Mutations in a minibinder against a halobacterial MoaD/ThiS family protein

The target was a MoaD/ThiS family protein from Halobacteria.

Target sequence: MQVEVNCYGAVGEAVGGKSHEMTLEDGATVRTVVERLDERAPGLLDRLLHDDPKPLVVMRNVRHVSIQDGGGTRLEDGDTLALSDPPMPEG

Starting binder: SLNPPAGMSYQDYMDMAEMIFDESKIAMRKSKDKPRLFAEIKQLAKNNGVVFSEKELKEIENAQ

The predicted pose of the binder on its target:
């Protein structure tokens, strides 16, 4: 299956670009995508699995996806997955 | 206002707004229920504190 992966802001800089087309096995998940990107941006998988040093914001087809299951959401052919930093206010 | 190193910067906000804008247009092009999706997108922007102009909302609504 084919999935478009769009990485925004610092995530995009870390993985070497905004837009990535991926060919995935049937049954691939959000975790599958992040594992591949982790090869280019070491530490991205820890953000997915352990919120370390901060969580990822993940959207699938413009809907937020919980990462509490370690990125277990299954993907479908033609899906768009977006990855970003959380826009959290800090004092 | 920008508050590095531990918080949301102006740039982080702009990156989130860009993500919602671009991803919304992609999703609208594919949607079989565009009025429902557009309503969901407006709520998504609001929930994230993102304010789109009327022109930007029209671009999302009419994405081809």
């Amino acid at each position: 299956m084919q999935v478009e992966v769009n990485c925004y802001g610092a995530v995009g800089e870390a993985v070497g670009g905004k837009s990535h087309e991926m060919t995935l096995e049937d049954g691939a998940t959000v975790r599958t995508v992040v594992e591949r990107l982790d090869e280019r941006a070491p530490g991205l998988l820890d953000r997915l699995l352990h919120d370390d040093p901060k969580p990822l914001v993940v959207m699938r087809n413009v809907r937020h996806v919980s990462i509490q299951d370690g990125g277990g959401t299954r993907l479908e052919d033609g899906d768009t997955l977006a990855l970003s930093d959380p826009p959290m206010p800090e004092g | 206002s920008l508050n590095p190193p531990a918080g949301m910067s102006y740039q982080d906000y702009m990156d989130m707004a860009e993500m919602i804008f671009d991803e919304s247009k992609i999703a609208m092009r594919k949607s079989k229920d565009k009025p429902r999706l557009f309503a969901e997108i407006k709520q998504l922007a609001k929930n994230n504190g993102v304010v789109f102009s009327e022109k930007e909302l029209k671009e999302i609504e009419n994405a081809q």

All structures, and every effect of a mutation on binding, were computed rather than measured.

The first mutant carried E18Y. In helix 1 of the binder, E18 lay against target Y8 and formed a salt bridge with target K18. For this mutant, predicted affinity declined from that of the starting design. The tyrosine still met Y8, but a neutral ring could not replace the charge pair, which probably explained the loss.

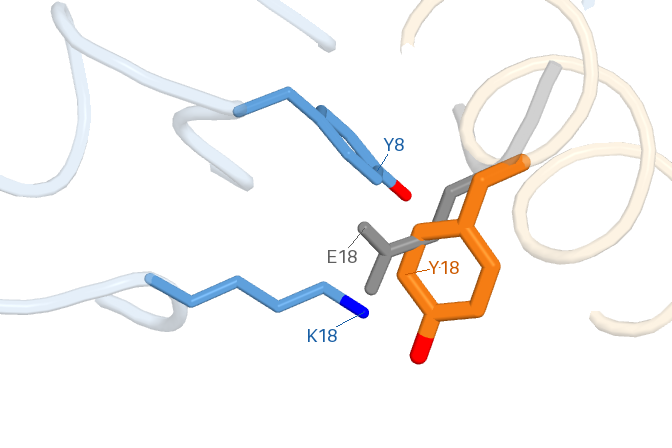
E18Y beside target Y8 and K18, with the old side chain gray, the new one orange and target residues blue. Here and below, any dashes link polar atoms that lie close in one sampled model; a bond that most other predictions lack is treated as absent in the text.

A6M+E18Q changed the same glutamate along with binder A6, a loop residue without steady target contact. Applied to the starting design, the pair was predicted to be detrimental to binding. M6 made no lasting contact, and Q18 kept target Y8 but lost the bridge to K18. Since glutamine is close to glutamate in size, this again suggested that charge mattered, although A6M may have contributed.

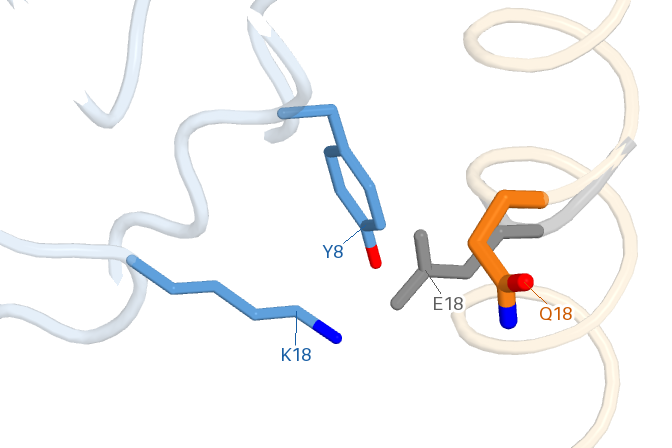
E18Q beside target Y8 and K18.

M16I+E40W replaced binder M16, which rested on target P87, and E40 in helix 2, which formed a salt bridge with target R63. It was likely a large setback. I16 still touched P87, while W40 lay against R63 and hydrogen-bonded to the target backbone at V62. These contacts did not explain so large a drop; the bulky tryptophan or a β-branched residue in helix 1 could have been responsible.

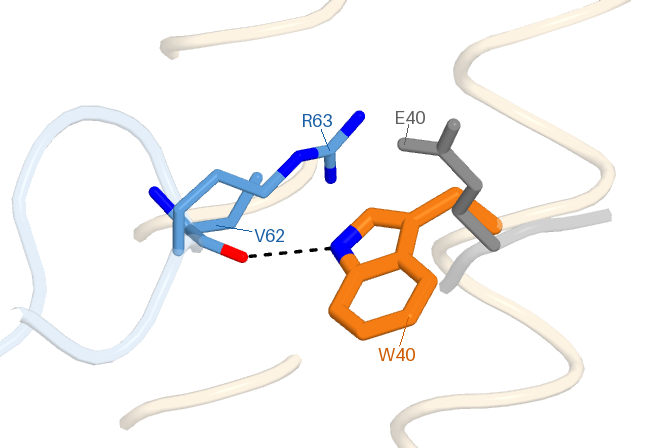
E40W beside target V62 and R63.

E18N+E23M altered the binder's partner for target K18 together with E23, which hydrogen-bonded to target N6 and Y8 and lay against Y8 and A82. Its predicted affinity trailed far behind that of the starting design, and no reliable bound arrangement emerged. Removing a salt bridge and hydrogen bonds together may have left helix 1 poorly anchored.

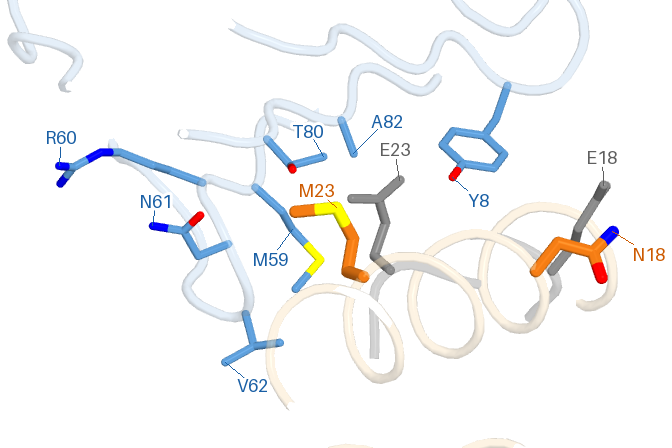
E18N+E23M with target Y8, M59, V62, T80 and A82.

E18M+M19A combined another replacement of binder E18 with truncation of M19, which nestled among Y8, M59, A82 and S84 on the target's strands. The mutations severely compromised predicted affinity. The binder could not be placed with confidence, plausibly because alanine left a largely nonpolar patch uncovered while the salt bridge was also gone.

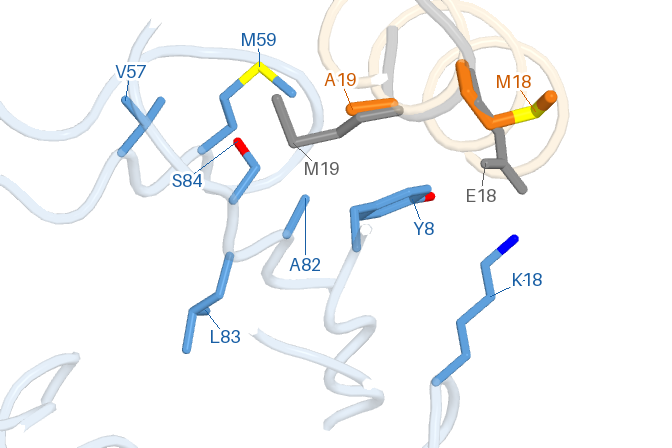
E18M+M19A with target Y8, K18, M59, A82 and S84.

D15R replaced a helix 1 aspartate that only grazed target G9. For this mutant, predicted affinity improved, and it became the current lead. R15 lay against target Y8 and D85 and hydrogen-bonded to S84 and the backbone of D85 and P86, although binder D22 lost its contact with Y8. Arginine's length and multiple hydrogen-bond donors apparently suited a target loop that aspartate could not reach.

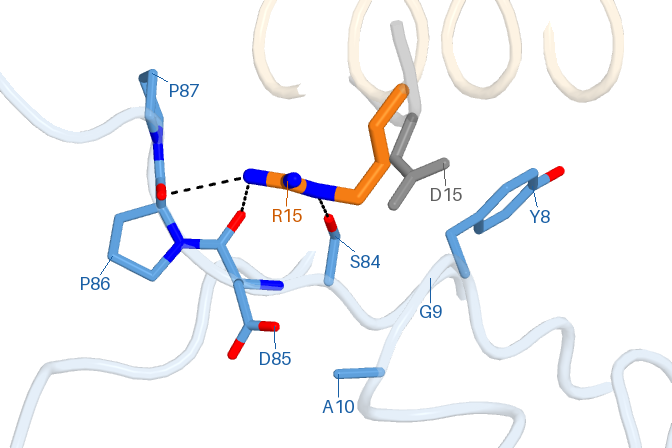
D15R with target Y8, G9, S84, D85 and P86.

M14Q+N48D was added to that lead. Binder M14 had no steady target contact, and N48 in helix 2 only brushed target H64. The pair was predicted to be beneficial for binding and was carried forward with D15R in the current lead. Q14 also lacked steady contact, whereas D48 pressed against H64 and hydrogen-bonded to it. A carboxylate is a plausible partner for histidine, but neither mutation was tested alone.

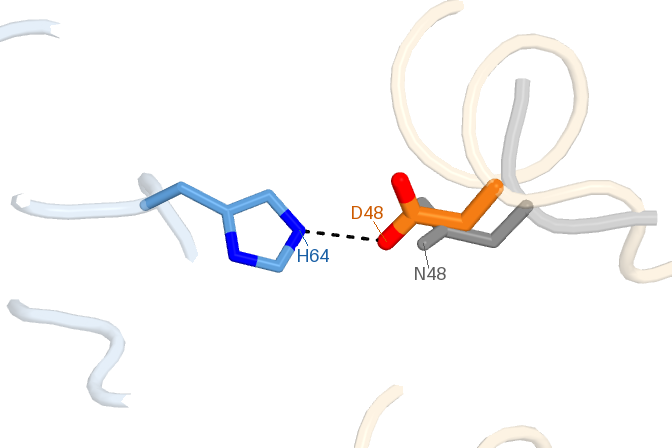
N48D beside target H64.

A27L+E40K changed binder A27, which sat against target V62, and E40, the partner of target R63. It was likely a major setback relative to the current lead, and the model gave no dependable complex. Leucine may have crowded V62, and lysine may have been repelled by R63; the two effects could not be separated.

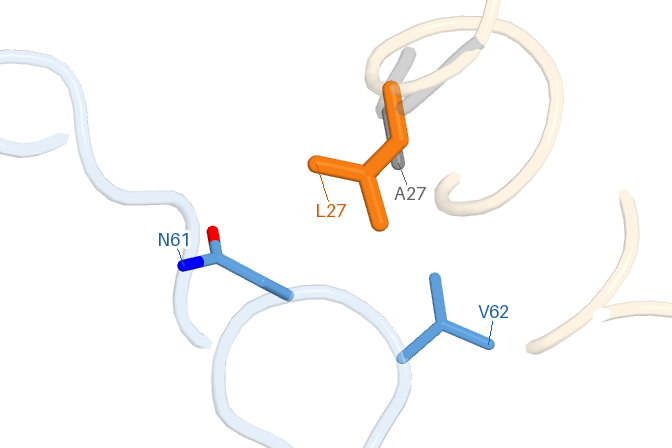
A27L beside target N61 and V62.

E40L+L44V replaced the same glutamate and shortened binder L44, which contacted target V62. Its predicted affinity about equaled that of the current lead, which was retained. L40 lay against R63 without a salt bridge, and V44 only skimmed target M59 and V62. Binder I20 gained a contact with M59 as E23 lost one. The bridge to R63 thus seemed dispensable here, perhaps because nonpolar packing compensated.

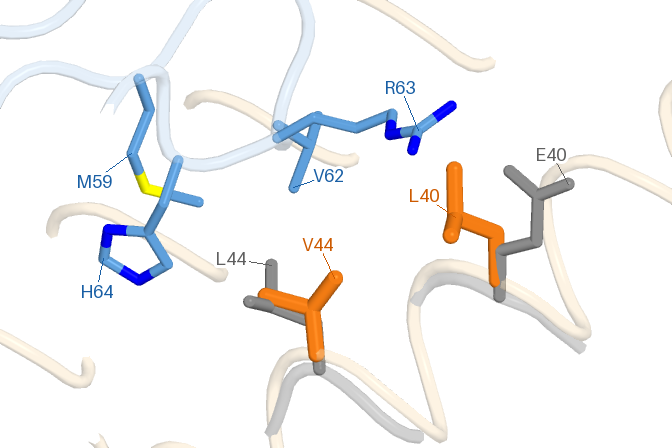
E40L+L44V with target M59, V62, R63 and H64.

M19E put a carboxylate in place of the binder methionine lying among target Y8, M59, A82 and S84. The mutation sharply compromised predicted affinity, leaving the binder's placement uncertain. Burying a charge on this mostly nonpolar surface was probably costly, and the earlier mutant containing M19A was also consistent with a need for hydrophobic bulk.

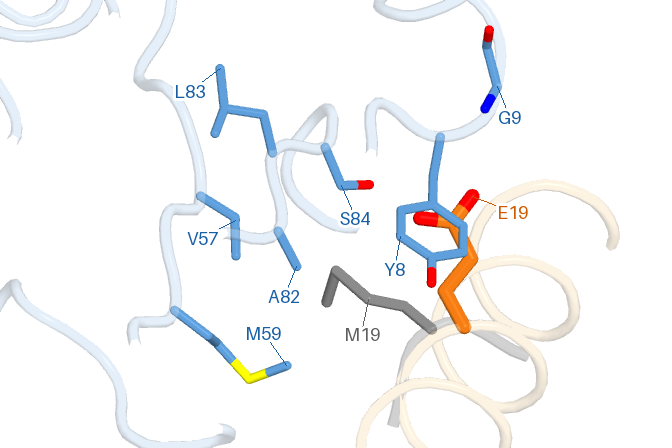
M19E laid onto the lead's pose, with target Y8, V57, M59, A82 and S84.

R15Q replaced the binder arginine that engaged target Y8, S84, D85 and P86. For this mutant, computed affinity declined. Q15 kept the Y8 contact and the hydrogen bond to S84, and binder D22 regained Y8. The backbone bonds to D85 and P86 disappeared, suggesting that reaching this loop was part of arginine's advantage.

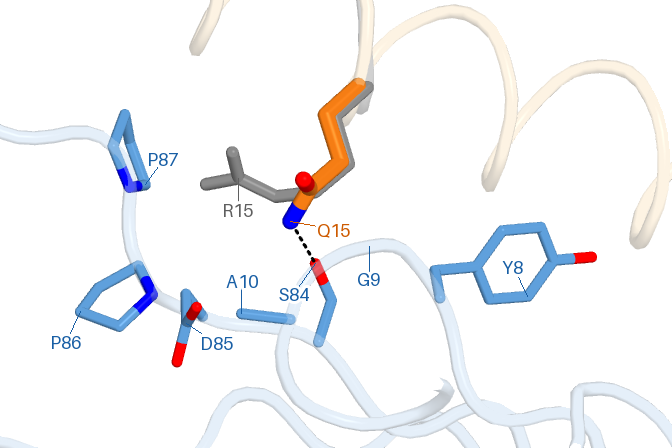
R15Q with target Y8, S84, D85 and P86.

D12H+A27T changed binder D12, which touched target P87 and hydrogen-bonded to the backbone of M88, and A27, next to target V62. Its predicted affinity fell far short of the current lead's, with no trustworthy binding geometry. Histidine may have broken the backbone bond, or the branched threonine may have fitted poorly in the helix beside V62.

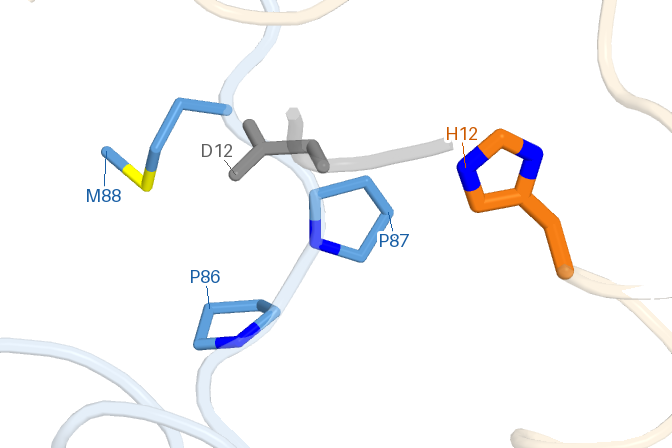
D12H laid onto the lead's pose, with target P86, P87 and M88.

K30L removed a helix 1 lysine that hydrogen-bonded to target T80 and the backbone of G78. Applied to the current lead, it was predicted to be highly detrimental to binding. No bound position could be assigned confidently. A leucine side chain cannot donate hydrogen bonds, so this end of the helix probably lost a polar anchor.

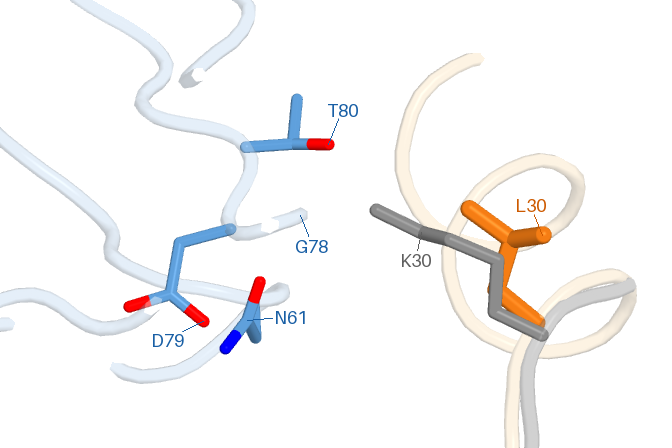
K30L laid onto the lead's pose, with target N61, G78, D79 and T80.

A27P substituted the binder alanine facing target V62, with no accompanying change. It was likely a severe setback. The modelled complex was unreliable, perhaps because proline lacks the backbone NH needed for helical hydrogen bonding and distorted helix 1. All three mutants that replaced A27 fared badly, although only this one isolated the position.

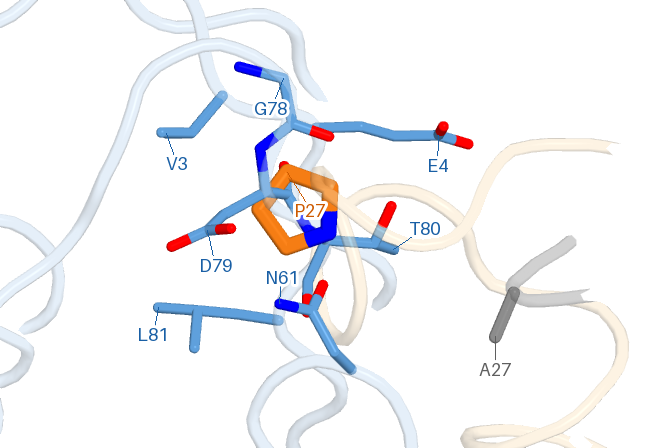
A27P laid onto the lead's pose, with target E4, N61, G78 and T80.

E23R reversed the charge of binder E23, which in the current lead hydrogen-bonded to target N6 and Y8 and also touched M59, V62 and A82. Its predicted affinity trailed the lead's by a wide margin, and its contacts could not be established. Arginine was probably too long for this enclosed site and could not accept hydrogen bonds as glutamate did.

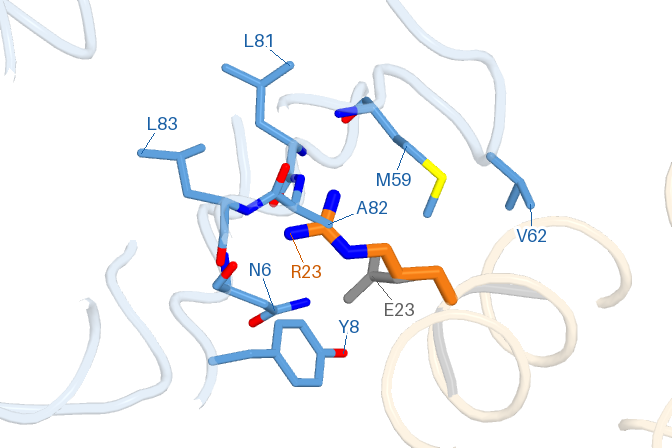
E23R laid onto the lead's pose, with target N6, Y8, M59, V62 and A82.

R15L exchanged the binder arginine spanning target Y8, S84, D85 and P86 for a nonpolar residue. The mutation compromised predicted affinity. L15 retained only the contact with Y8, which, together with R15Q, suggested that packing on the ring could not substitute for hydrogen bonds to the loop.

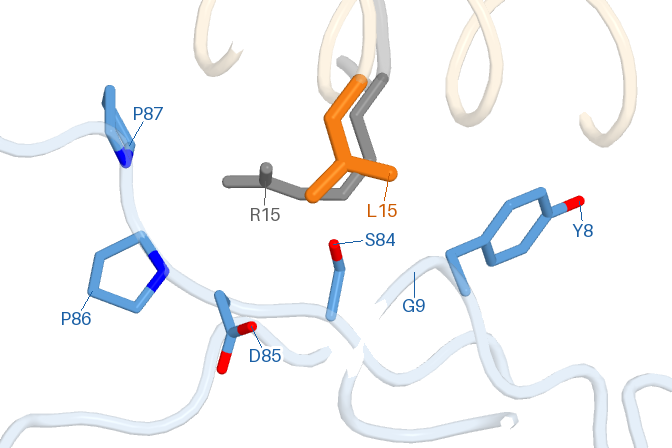
R15L with target Y8, S84, D85 and P86.

The best design overall was M14Q+D15R+N48D, which had a confidently modelled interface and was predicted to bind far better than the starting design.

Final binder: SLNPPAGMSYQDYQRMAEMIFDESKIAMRKSKDKPRLFAEIKQLAKNDGVVFSEKELKEIENAQ

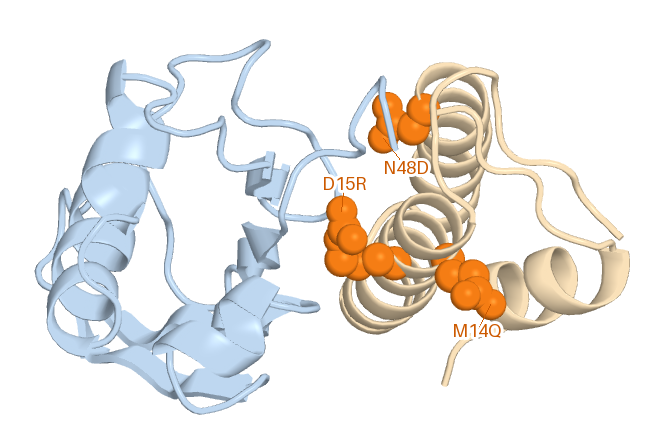
The final complex, with the target pale blue, the binder pale orange and side chains that differ from the start as orange spheres.

The predictions favored a binder whose first helix carried most of the interface. At its center, they favored a hydrophobic methionine at position 19 against target Y8, M59 and A82, and a glutamate at 23 bonding to target N6 and Y8. Around these, they favored an acid at 18 for target K18 and long hydrogen-bond donors for exposed target backbone: arginine at 15 for D85 and P86, and lysine at 30 for G78. Alanine at 27 suited target V62. Support for binder D12 and M16 near target P87, and for D48 beside target H64, came only from paired mutations, while binder positions 40 and 44 tolerated a joint change to leucine and valine. The predictions argued against a charge at 19, a charge reversal at 23, loss of the acid at 18, shorter neutral residues at 15 or 30, and proline or possibly any added bulk at 27.